The target is the competence protein ComGG from Lactococcus.

Target sequence: MTAVVDNQKNLNSQKSFLIAQLMAKMTVGMSHDQTNGKIVFNHGRVEYQKTGEKLVISVSLTDGGDYRFKLPLSEKTN

Starting nanobody, numbered sequentially along the chain, as is the target: EVQLVESGGGLVQPGGSLRLSCAASGRTESIFIMGWYRQAPGKGRELVAGISVILGITGYADSVKGRFTISRDNAKNTLYLQMNSLRPEDTAVYYCAFDDNFGFGTLYGGDLYWGQGTLVTVSS

Co-folded model of the target and the binder:
């Protein structure tokens, strides 16, 4: 099995990943009732889609990084 | 505990401007993400704009990009929404909100906490 490992940048990819994580977290809260949509950030763009019981978030940074997050939908804690 | 109070709503003609304010008080040191949402009669709440408190990352719904500007005054714990070139479809109750999830350890957010809302009516 050979996985395709691409688009990992040098040491700066850690910074880009943290920014993408924040944008994804903001998208989880900001999407609220919407099943899909786009959000334009000052660091890039986000597209999201709720599919079944998962939220798929695609982040495209202006510096060229692309990230994809798949999250199960959460339940509130009591 | 955090309390949010919105103000600045009103009646305005198409093409006009309004500036909404959201004063946050209480345990505000735990707020990392804030935003504005709106709800038109008979519809669900929809995103308008959001901001990361520390990093200054801002995001906008496509429908308001270029017309609305989100900003925050850290000294006053006050979130603003400058709304320009207003259209009748912008008519809604606008809510200030914050995310209760602390930090970047999870990609899975908690719930949003809302203020009481301020009405914006855009009509000739």
């Amino acid at each position: 099995m050979t996985a395709v490992v691409d688009n990992q940048k040098n040491l700066n990819s850690q910074k880009s990943f943290l920014i993408a994580q924040l944008m994804a977290k903001m998208t989880v809260g900001m999407s609220h009732d919407q099943t899909n949509g786009k959000i334009v950030f000052n660091h890039g763009r986000v597209e999201y889609q709720k599919t079944g019981e998962k939220l798929v978030i695609s982040v495209s940074l202006t510096d060229g990084g692309d990230y994809r997050f798949k999250l199960p939908l959460s339940e509130k804690t009591n | 505990e955090v309390q949010l109070v919105e103000s600045g709503g009103g009646l305005v003609q198409p093409g006009g401007s309004l500036r909404l304010s959201c004063a946050a008080s209480g345990r505000t040191e735990s707020i990392f993400i804030m935003g504005w949402y709106r709800q038109a009669p008979g519809k669900g709440r929809e995103l308008v704009a959001g901001i990361s408190v520390i990093l200054g990352i801002t995001g906008y719904a496509d429908s308001v990009k270029g017309r609305f500007t989100i900003s925050r005054d850290n000294a006053k714990n006050t979130l603003y929404l400058q709304m320009n070139s207003l259209r009748p479809e912008d008519t809604a109750v606008y809510y200030c909100a914050f995310d209760d999830n602390f930090g970047f350890g999870t990609l899975y957010g908690g719930d949003l906490y809302w203020g009481q809302g301020t009405l914006v009516t855009v009509s000739s």

All structures and binding effects described here come from computation, with no experimental measurements behind them.

The first candidate carries G59Y, L107F and Y108L, and its predicted binding is far weaker than that of the starting baseline. Originally, Gly59 in CDR2 lies against the target's Met30, Ile39, Val40 and Phe41, while in CDR3 Leu107 rests on the target's Gln21, Phe69 and Leu71, and Tyr108 on its Leu71 and Pro72. The candidate has no reliable pose. A tyrosine may not fit where glycine sat, though the CDR3 mutations could share the blame.

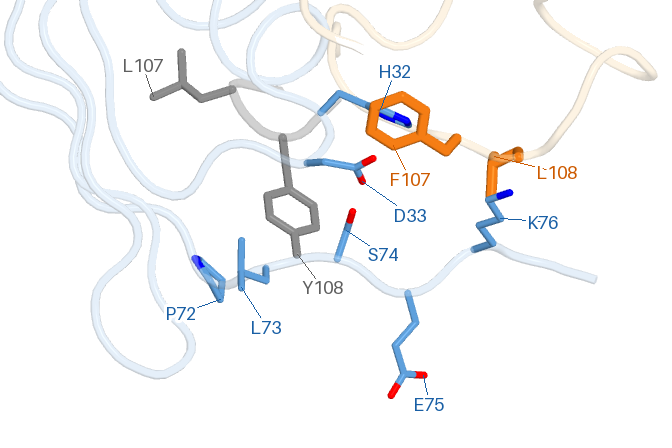
L107F and Y108L near target Pro72 and Lys76, with the candidate laid onto the earlier pose and, as in every close-up, old side chains gray, new ones orange and target residues blue. The close-ups each come from a single predicted structure, whose polar contacts are dashed; only those that persist from model to model count as bonds in the text.

Pairing I33M with G50Y brings a large predicted loss. In the baseline, Ile33 of CDR1 contacts Lys25 and Met26 on the target's helix, and Gly50 of CDR2 grazes its Met26 and Met30. No dependable complex emerges, perhaps because an aromatic ring at position 50 takes space that the helix needs.

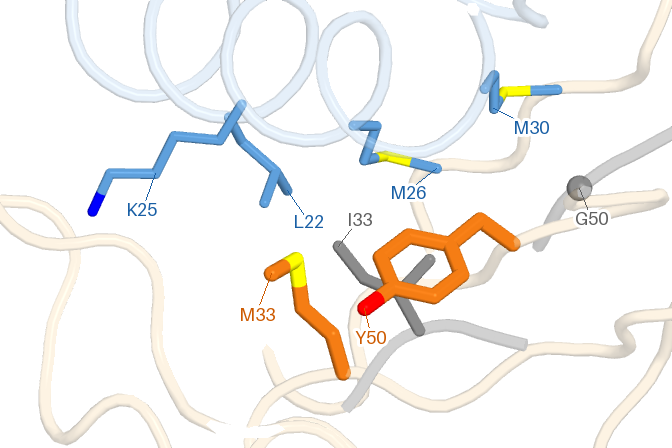
I33M and G50Y beside target Leu22, Lys25, Met26 and Met30.

With I57L, G103A, T106P and Y108H, predicted binding is essentially unchanged. Leu57 keeps isoleucine's hydrophobic contacts with target Leu22, Met26 and Phe41, and reaches Met23 and His43 too. In CDR3, His108 leaves target Leu71 and Pro72, Ala103 loses a faint touch on target Lys25, Pro106 retains one, and Phe102 meets target Leu22. These exchanges bring no net benefit, and the baseline stays.

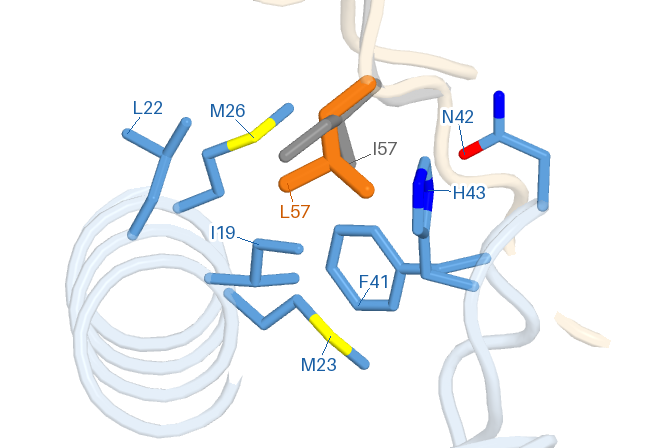
I57L among target Leu22, Met23, Met26, Phe41 and His43.

The combination of V53L, I57D, G103D and F104Y is expected to hurt binding. Its pose is uncertain, so only the old contacts offer guidance: Val53 and Phe104 have no steady partner, and Gly103 merely brushes target Lys25. The likeliest culprit is Asp57, since placing a carboxylate among the target's Leu22, Met26 and Phe41 would strip away its water with little compensation.

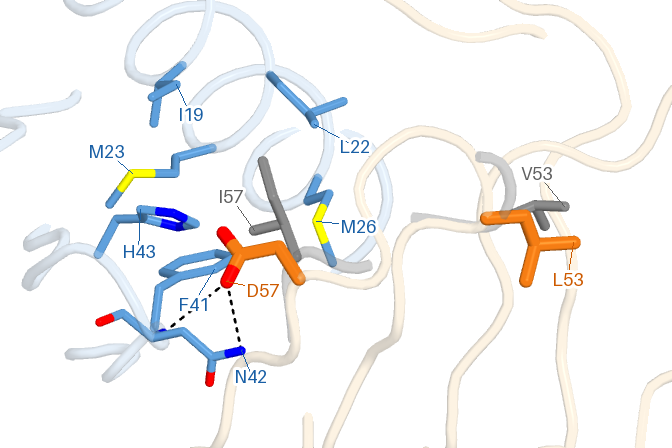
I57D and V53L, shown with target Leu22, Met26 and Phe41.

Y108A with L112E leaves predicted binding about where it was. Ala108 gives up the tyrosine's contacts, and Glu112 skims target His32 where leucine skimmed Gly29. The nanobody's Leu107 also parts from target Leu71, and its Asp111 loses a salt bridge to target Lys76. That all this costs so little suggests these CDR3 contacts contribute only modestly.

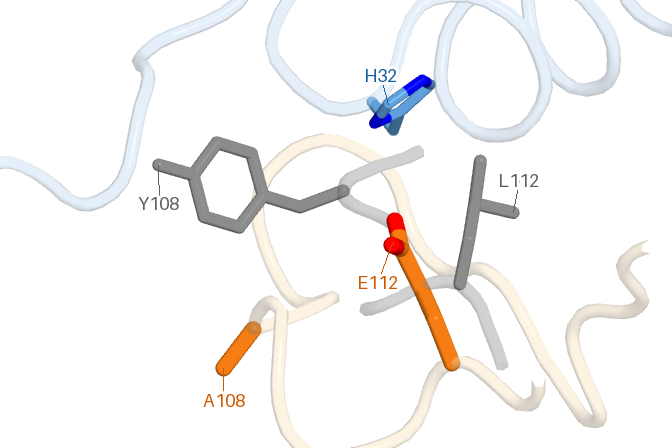
Y108A and L112E with target His32, the old binder laid onto the new pose.

A candidate bearing N101D, G103D, Y108F and G109S shows no clear predicted gain or loss. Asp101 acquires a hydrogen bond from its backbone to target Lys25, Asp103 only grazes that lysine, and Ser109 has no steady partner. Phe108 shifts to target Val28, and the bridge to target Lys76 disappears again. CDR3 seems able to settle in several comparable arrangements.

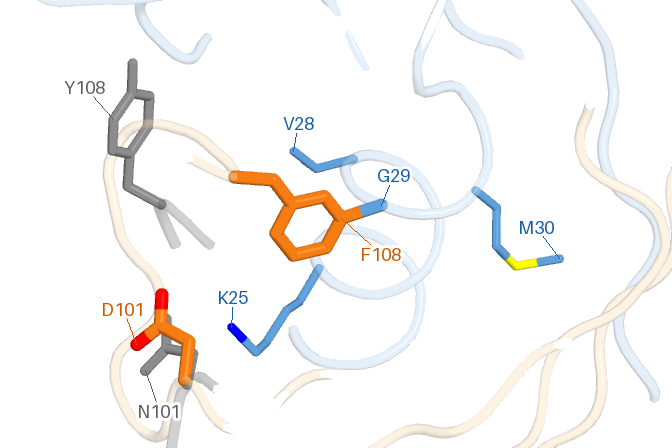
Y108F and N101D with target Lys25 and Val28, the old binder laid onto the new pose.

I57V together with G109S is predicted to strengthen binding, and both pass into the new baseline. The smaller Val57 keeps target Leu22 and gains His43 but lets go of Met26 and Phe41. Ser109 makes no lasting contact, and Asp111 loses its bridge to target Lys76. The contacts do not explain the gain, and neither mutation can be credited alone.

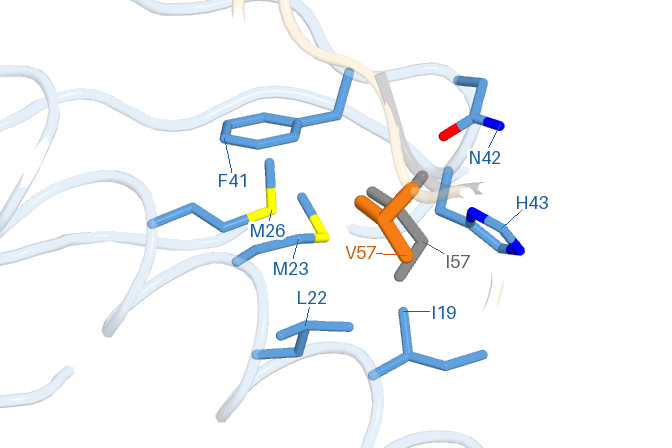
I57V near target Leu22, Met26, Phe41 and His43.

Adding G50R and G103Y makes predicted binding much weaker, with no trustworthy pose. Both replace glycines that approach the target closely: Gly50 lies by its Met26 and Met30, and in this baseline the backbone of Gly103 hydrogen-bonds to its Lys25. Arginine would bring bulk and charge to a hydrophobic surface, while tyrosine might disturb the loop.

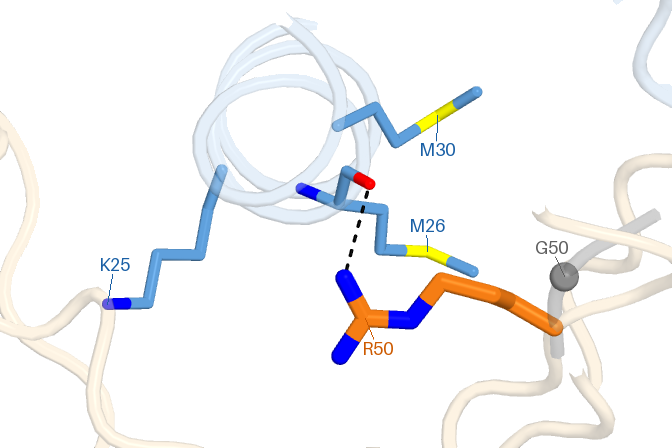
G50R facing target Lys25, Met26 and Met30.

T106I and the reversion S109G give a predicted loss. Thr106 only brushed target Lys25, whereas Ile106 settles against target Val28, and neither residue at position 109 holds a steady contact. An added hydrophobic contact cannot explain the decline. Altered loop conformation is one possibility, and the baseline keeps its threonine and serine.

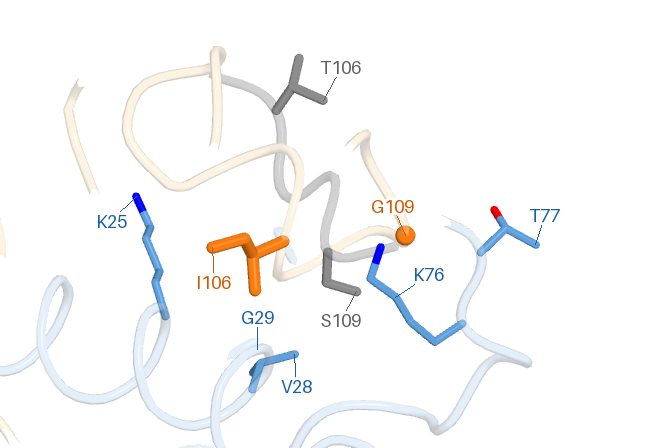
T106I and S109G with target Lys25, Val28 and Lys76, the old binder laid onto the new pose.

The trio I33T, G59D and G110I is expected to hurt binding severely, and it yields no credible pose. Ile33 had rested on target Lys25, Gly59 had lain close to target Met30, Val40 and Phe41, and Gly110 had no steady partner. Since both tyrosine and aspartate at position 59 accompany large losses, this site may have little room for a side chain, although neither mutation is tested alone.

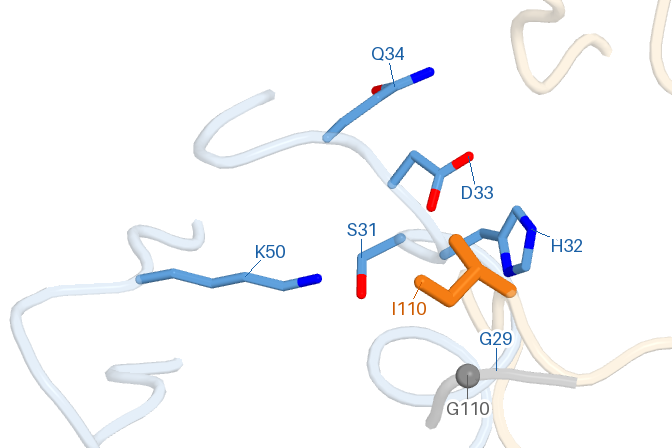
G110I near target Gly29, His32 and Gln34, with the candidate laid onto the earlier pose.

Predicted binding is weaker with S52M and D99N. In CDR2, Met52 extends serine's contact with target Leu22 to Met26, while Asn99 in CDR3 just reaches target Gly29. The nanobody's Leu47, Leu107 and Trp114 gain contacts too, but its Gly56 and Thr58 lose hydrogen bonds from their backbones to target Asn42. The longer side chain may nudge CDR2 out of position, sacrificing well-aligned polar bonds for extra packing.

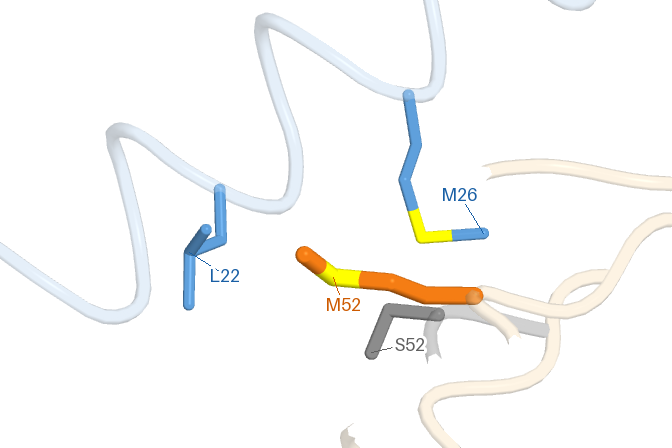
S52M against target Leu22 and Met26.

I33A with the reversion V57I produces a predicted gain, so this candidate becomes the baseline. Ala33 relinquishes target Lys25, while Ile57 recovers target Met26 and Phe41 and keeps Leu22 and His43. Elsewhere, the nanobody's Phe32 meets target Met26, Leu112 meets target Gly29, and Trp114 meets target His32. Trimming position 33 may let the helix sit more snugly, but the two effects cannot be separated.

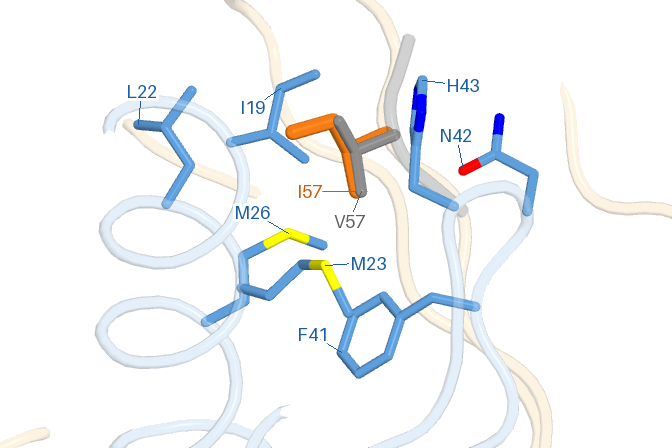
V57I among target Leu22, Met26, Phe41 and His43.

On this background, I57V plus F104Y is predicted to weaken binding. Val57 holds target Leu22, Met26 and Phe41 but loses His43. Tyr104 makes only glancing contact with target Lys25, where phenylalanine had no steady partner, and Leu112 comes away from target Gly29. A looser fit could account for the result, and Ile57 and Phe104 stay in the baseline.

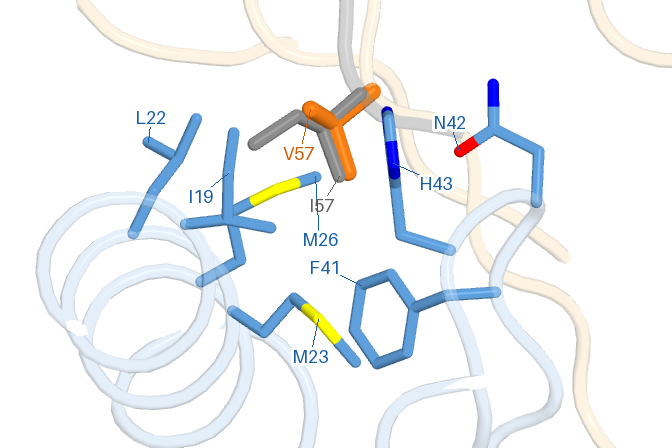
I57V beside target Leu22, Met26, Phe41 and His43.

F102Y, G103D and Y108P, all in CDR3, are together expected to help, and all three are carried forward. Tyr102, unlike the phenylalanine before it, lies against target Lys25 and hydrogen-bonds to it through the backbone. Asp103 has no steady partner, and Pro108 lightly touches target Pro72 where tyrosine grazed Val28. Meanwhile Phe104 gains target Ala24 and Phe69, and Ile57 gains target Ile19. Proline restricts backbone motion, so it may help hold the loop in a useful shape.

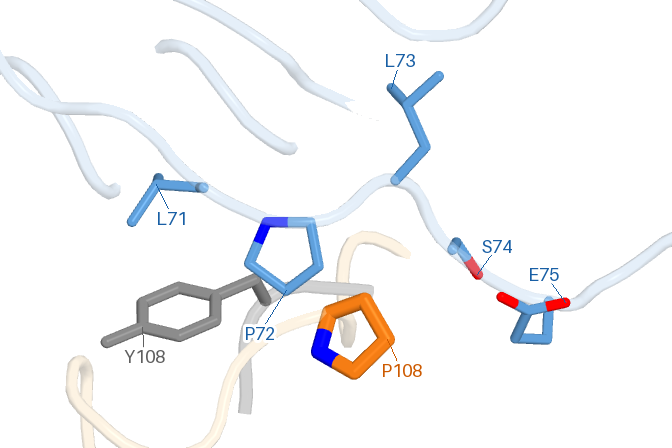
Y108P near target Leu71, Pro72 and Leu73.

For I57V, N101D, F104Y and T106G, predicted binding is stronger, making this candidate the baseline. Asp101 turns asparagine's faint contact with target Lys25 into a salt bridge, as Tyr102 releases that lysine. Val57 retains target Leu22, Met26, Phe41 and His43 but not Ile19. Tyr104 abandons phenylalanine's contacts, Gly106 has no steady partner, and Ser52 and Leu112 gain target Leu22 and His32, respectively.

Charge pairing is a plausible source of the gain, perhaps aided by glycine's flexibility. Context evidently matters: I57V and F104Y earlier gave a predicted loss, and N101D appeared in a neutral candidate without forming this bridge.

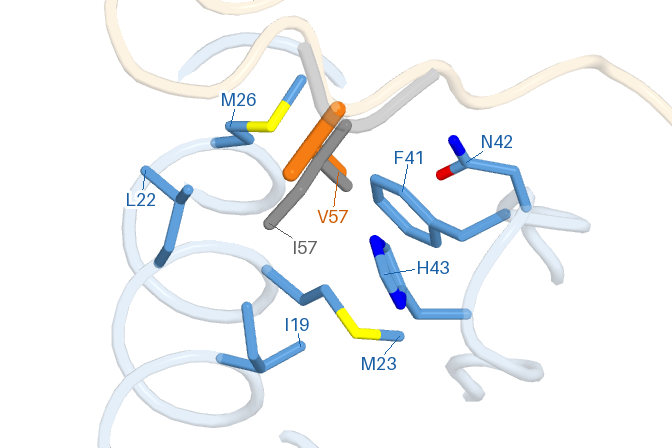
I57V with target Leu22, Met26, Phe41 and His43.

V53L and G105D make little difference to predicted binding. Neither the CDR2 position nor the CDR3 position touches the target steadily, before or after mutation, which fits the neutral result. The baseline is retained.

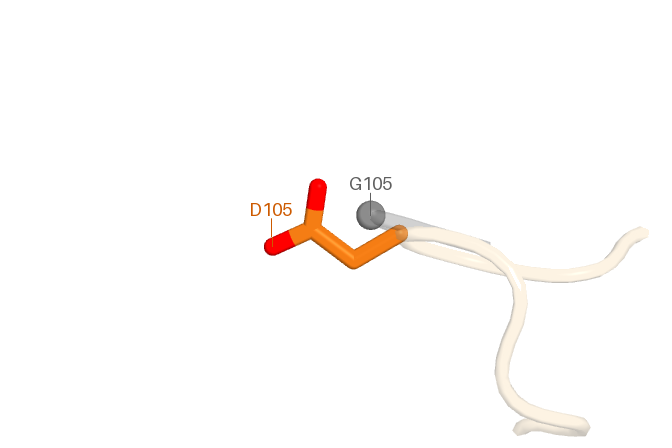
G105D, with no target residue close enough to be drawn.

Combining G50M and S52L results in a large predicted loss. Met50 presses on target Met26, Met30, Ile39 and Phe41, and Leu52 keeps serine's partners, target Leu22 and Met26. The framework gains contacts with target Met30 and Gln34, but the nanobody's Phe32 loses target Leu22 and Lys25, and its Leu55 also loses Leu22. Even hydrophobic bulk that suits the surface chemically appears to lever the neighboring loops away from the helix.

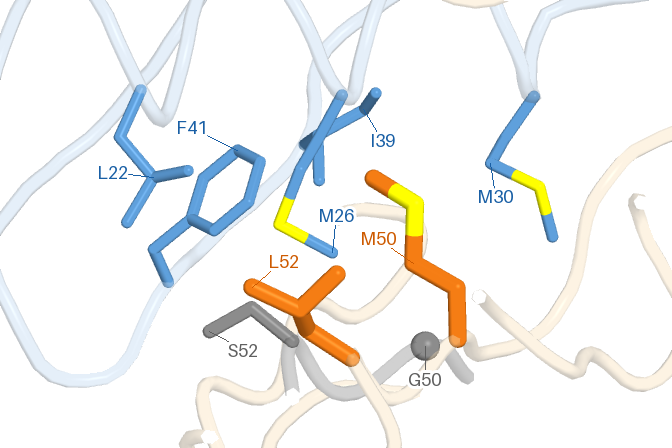
G50M and S52L against target Leu22, Met26, Met30, Ile39 and Phe41.

The best design overall is the standing baseline, which differs from the start by I33A, I57V, N101D, F102Y, G103D, F104Y, T106G, Y108P and G109S. Its interface is confidently modelled, and its predicted binding is far stronger than that of the starting nanobody.

Final sequence: EVQLVESGGGLVQPGGSLRLSCAASGRTESIFAMGWYRQAPGKGRELVAGISVILGVTGYADSVKGRFTISRDNAKNTLYLQMNSLRPEDTAVYYCAFDDDYDYGGLPSGDLYWGQGTLVTVSS

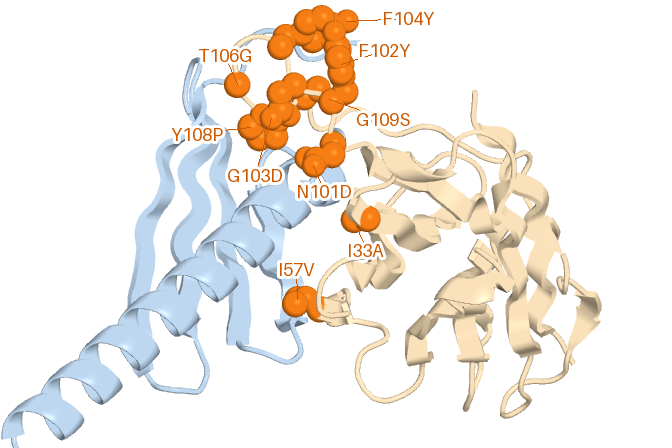
The whole final complex, with the target pale blue, the binder pale orange and side chains that differ from the start as orange spheres.

The predictions favor a binder that covers the hydrophobic surface formed by ComGG's helical Leu22, Met26 and Met30 and its strand residues Ile39 and Phe41. The nanobody does so with aromatic Phe32 and Tyr37, aliphatic Leu47 and Leu55, and a small Ser52. Position 57 suits a medium-sized hydrophobic side chain, with the choice of valine or isoleucine depending on the surrounding sequence. Alongside, the backbones of Thr58 and Tyr60 hydrogen-bond to target Asn42 and Val40, a pairing that appears worth preserving.

Around this core, the best model places acidic side chains opposite the target's basic ones, with Asp101 meeting Lys25 and Asp62 meeting Arg45. Its Pro108 rests on target Lys25 and Val28, and its Leu112 and Trp114 on target His32. The original CDR3 bridge to target Lys76 appears dispensable.

Although the mutations were always tested in groups, the predictions argue for keeping glycine at binder positions 50 and 59, keeping position 52 small and avoiding a buried charge at position 57. Alanine serves at position 33. Larger side chains that add contacts of their own are disfavored when they displace the contacts and backbone hydrogen bonds around them.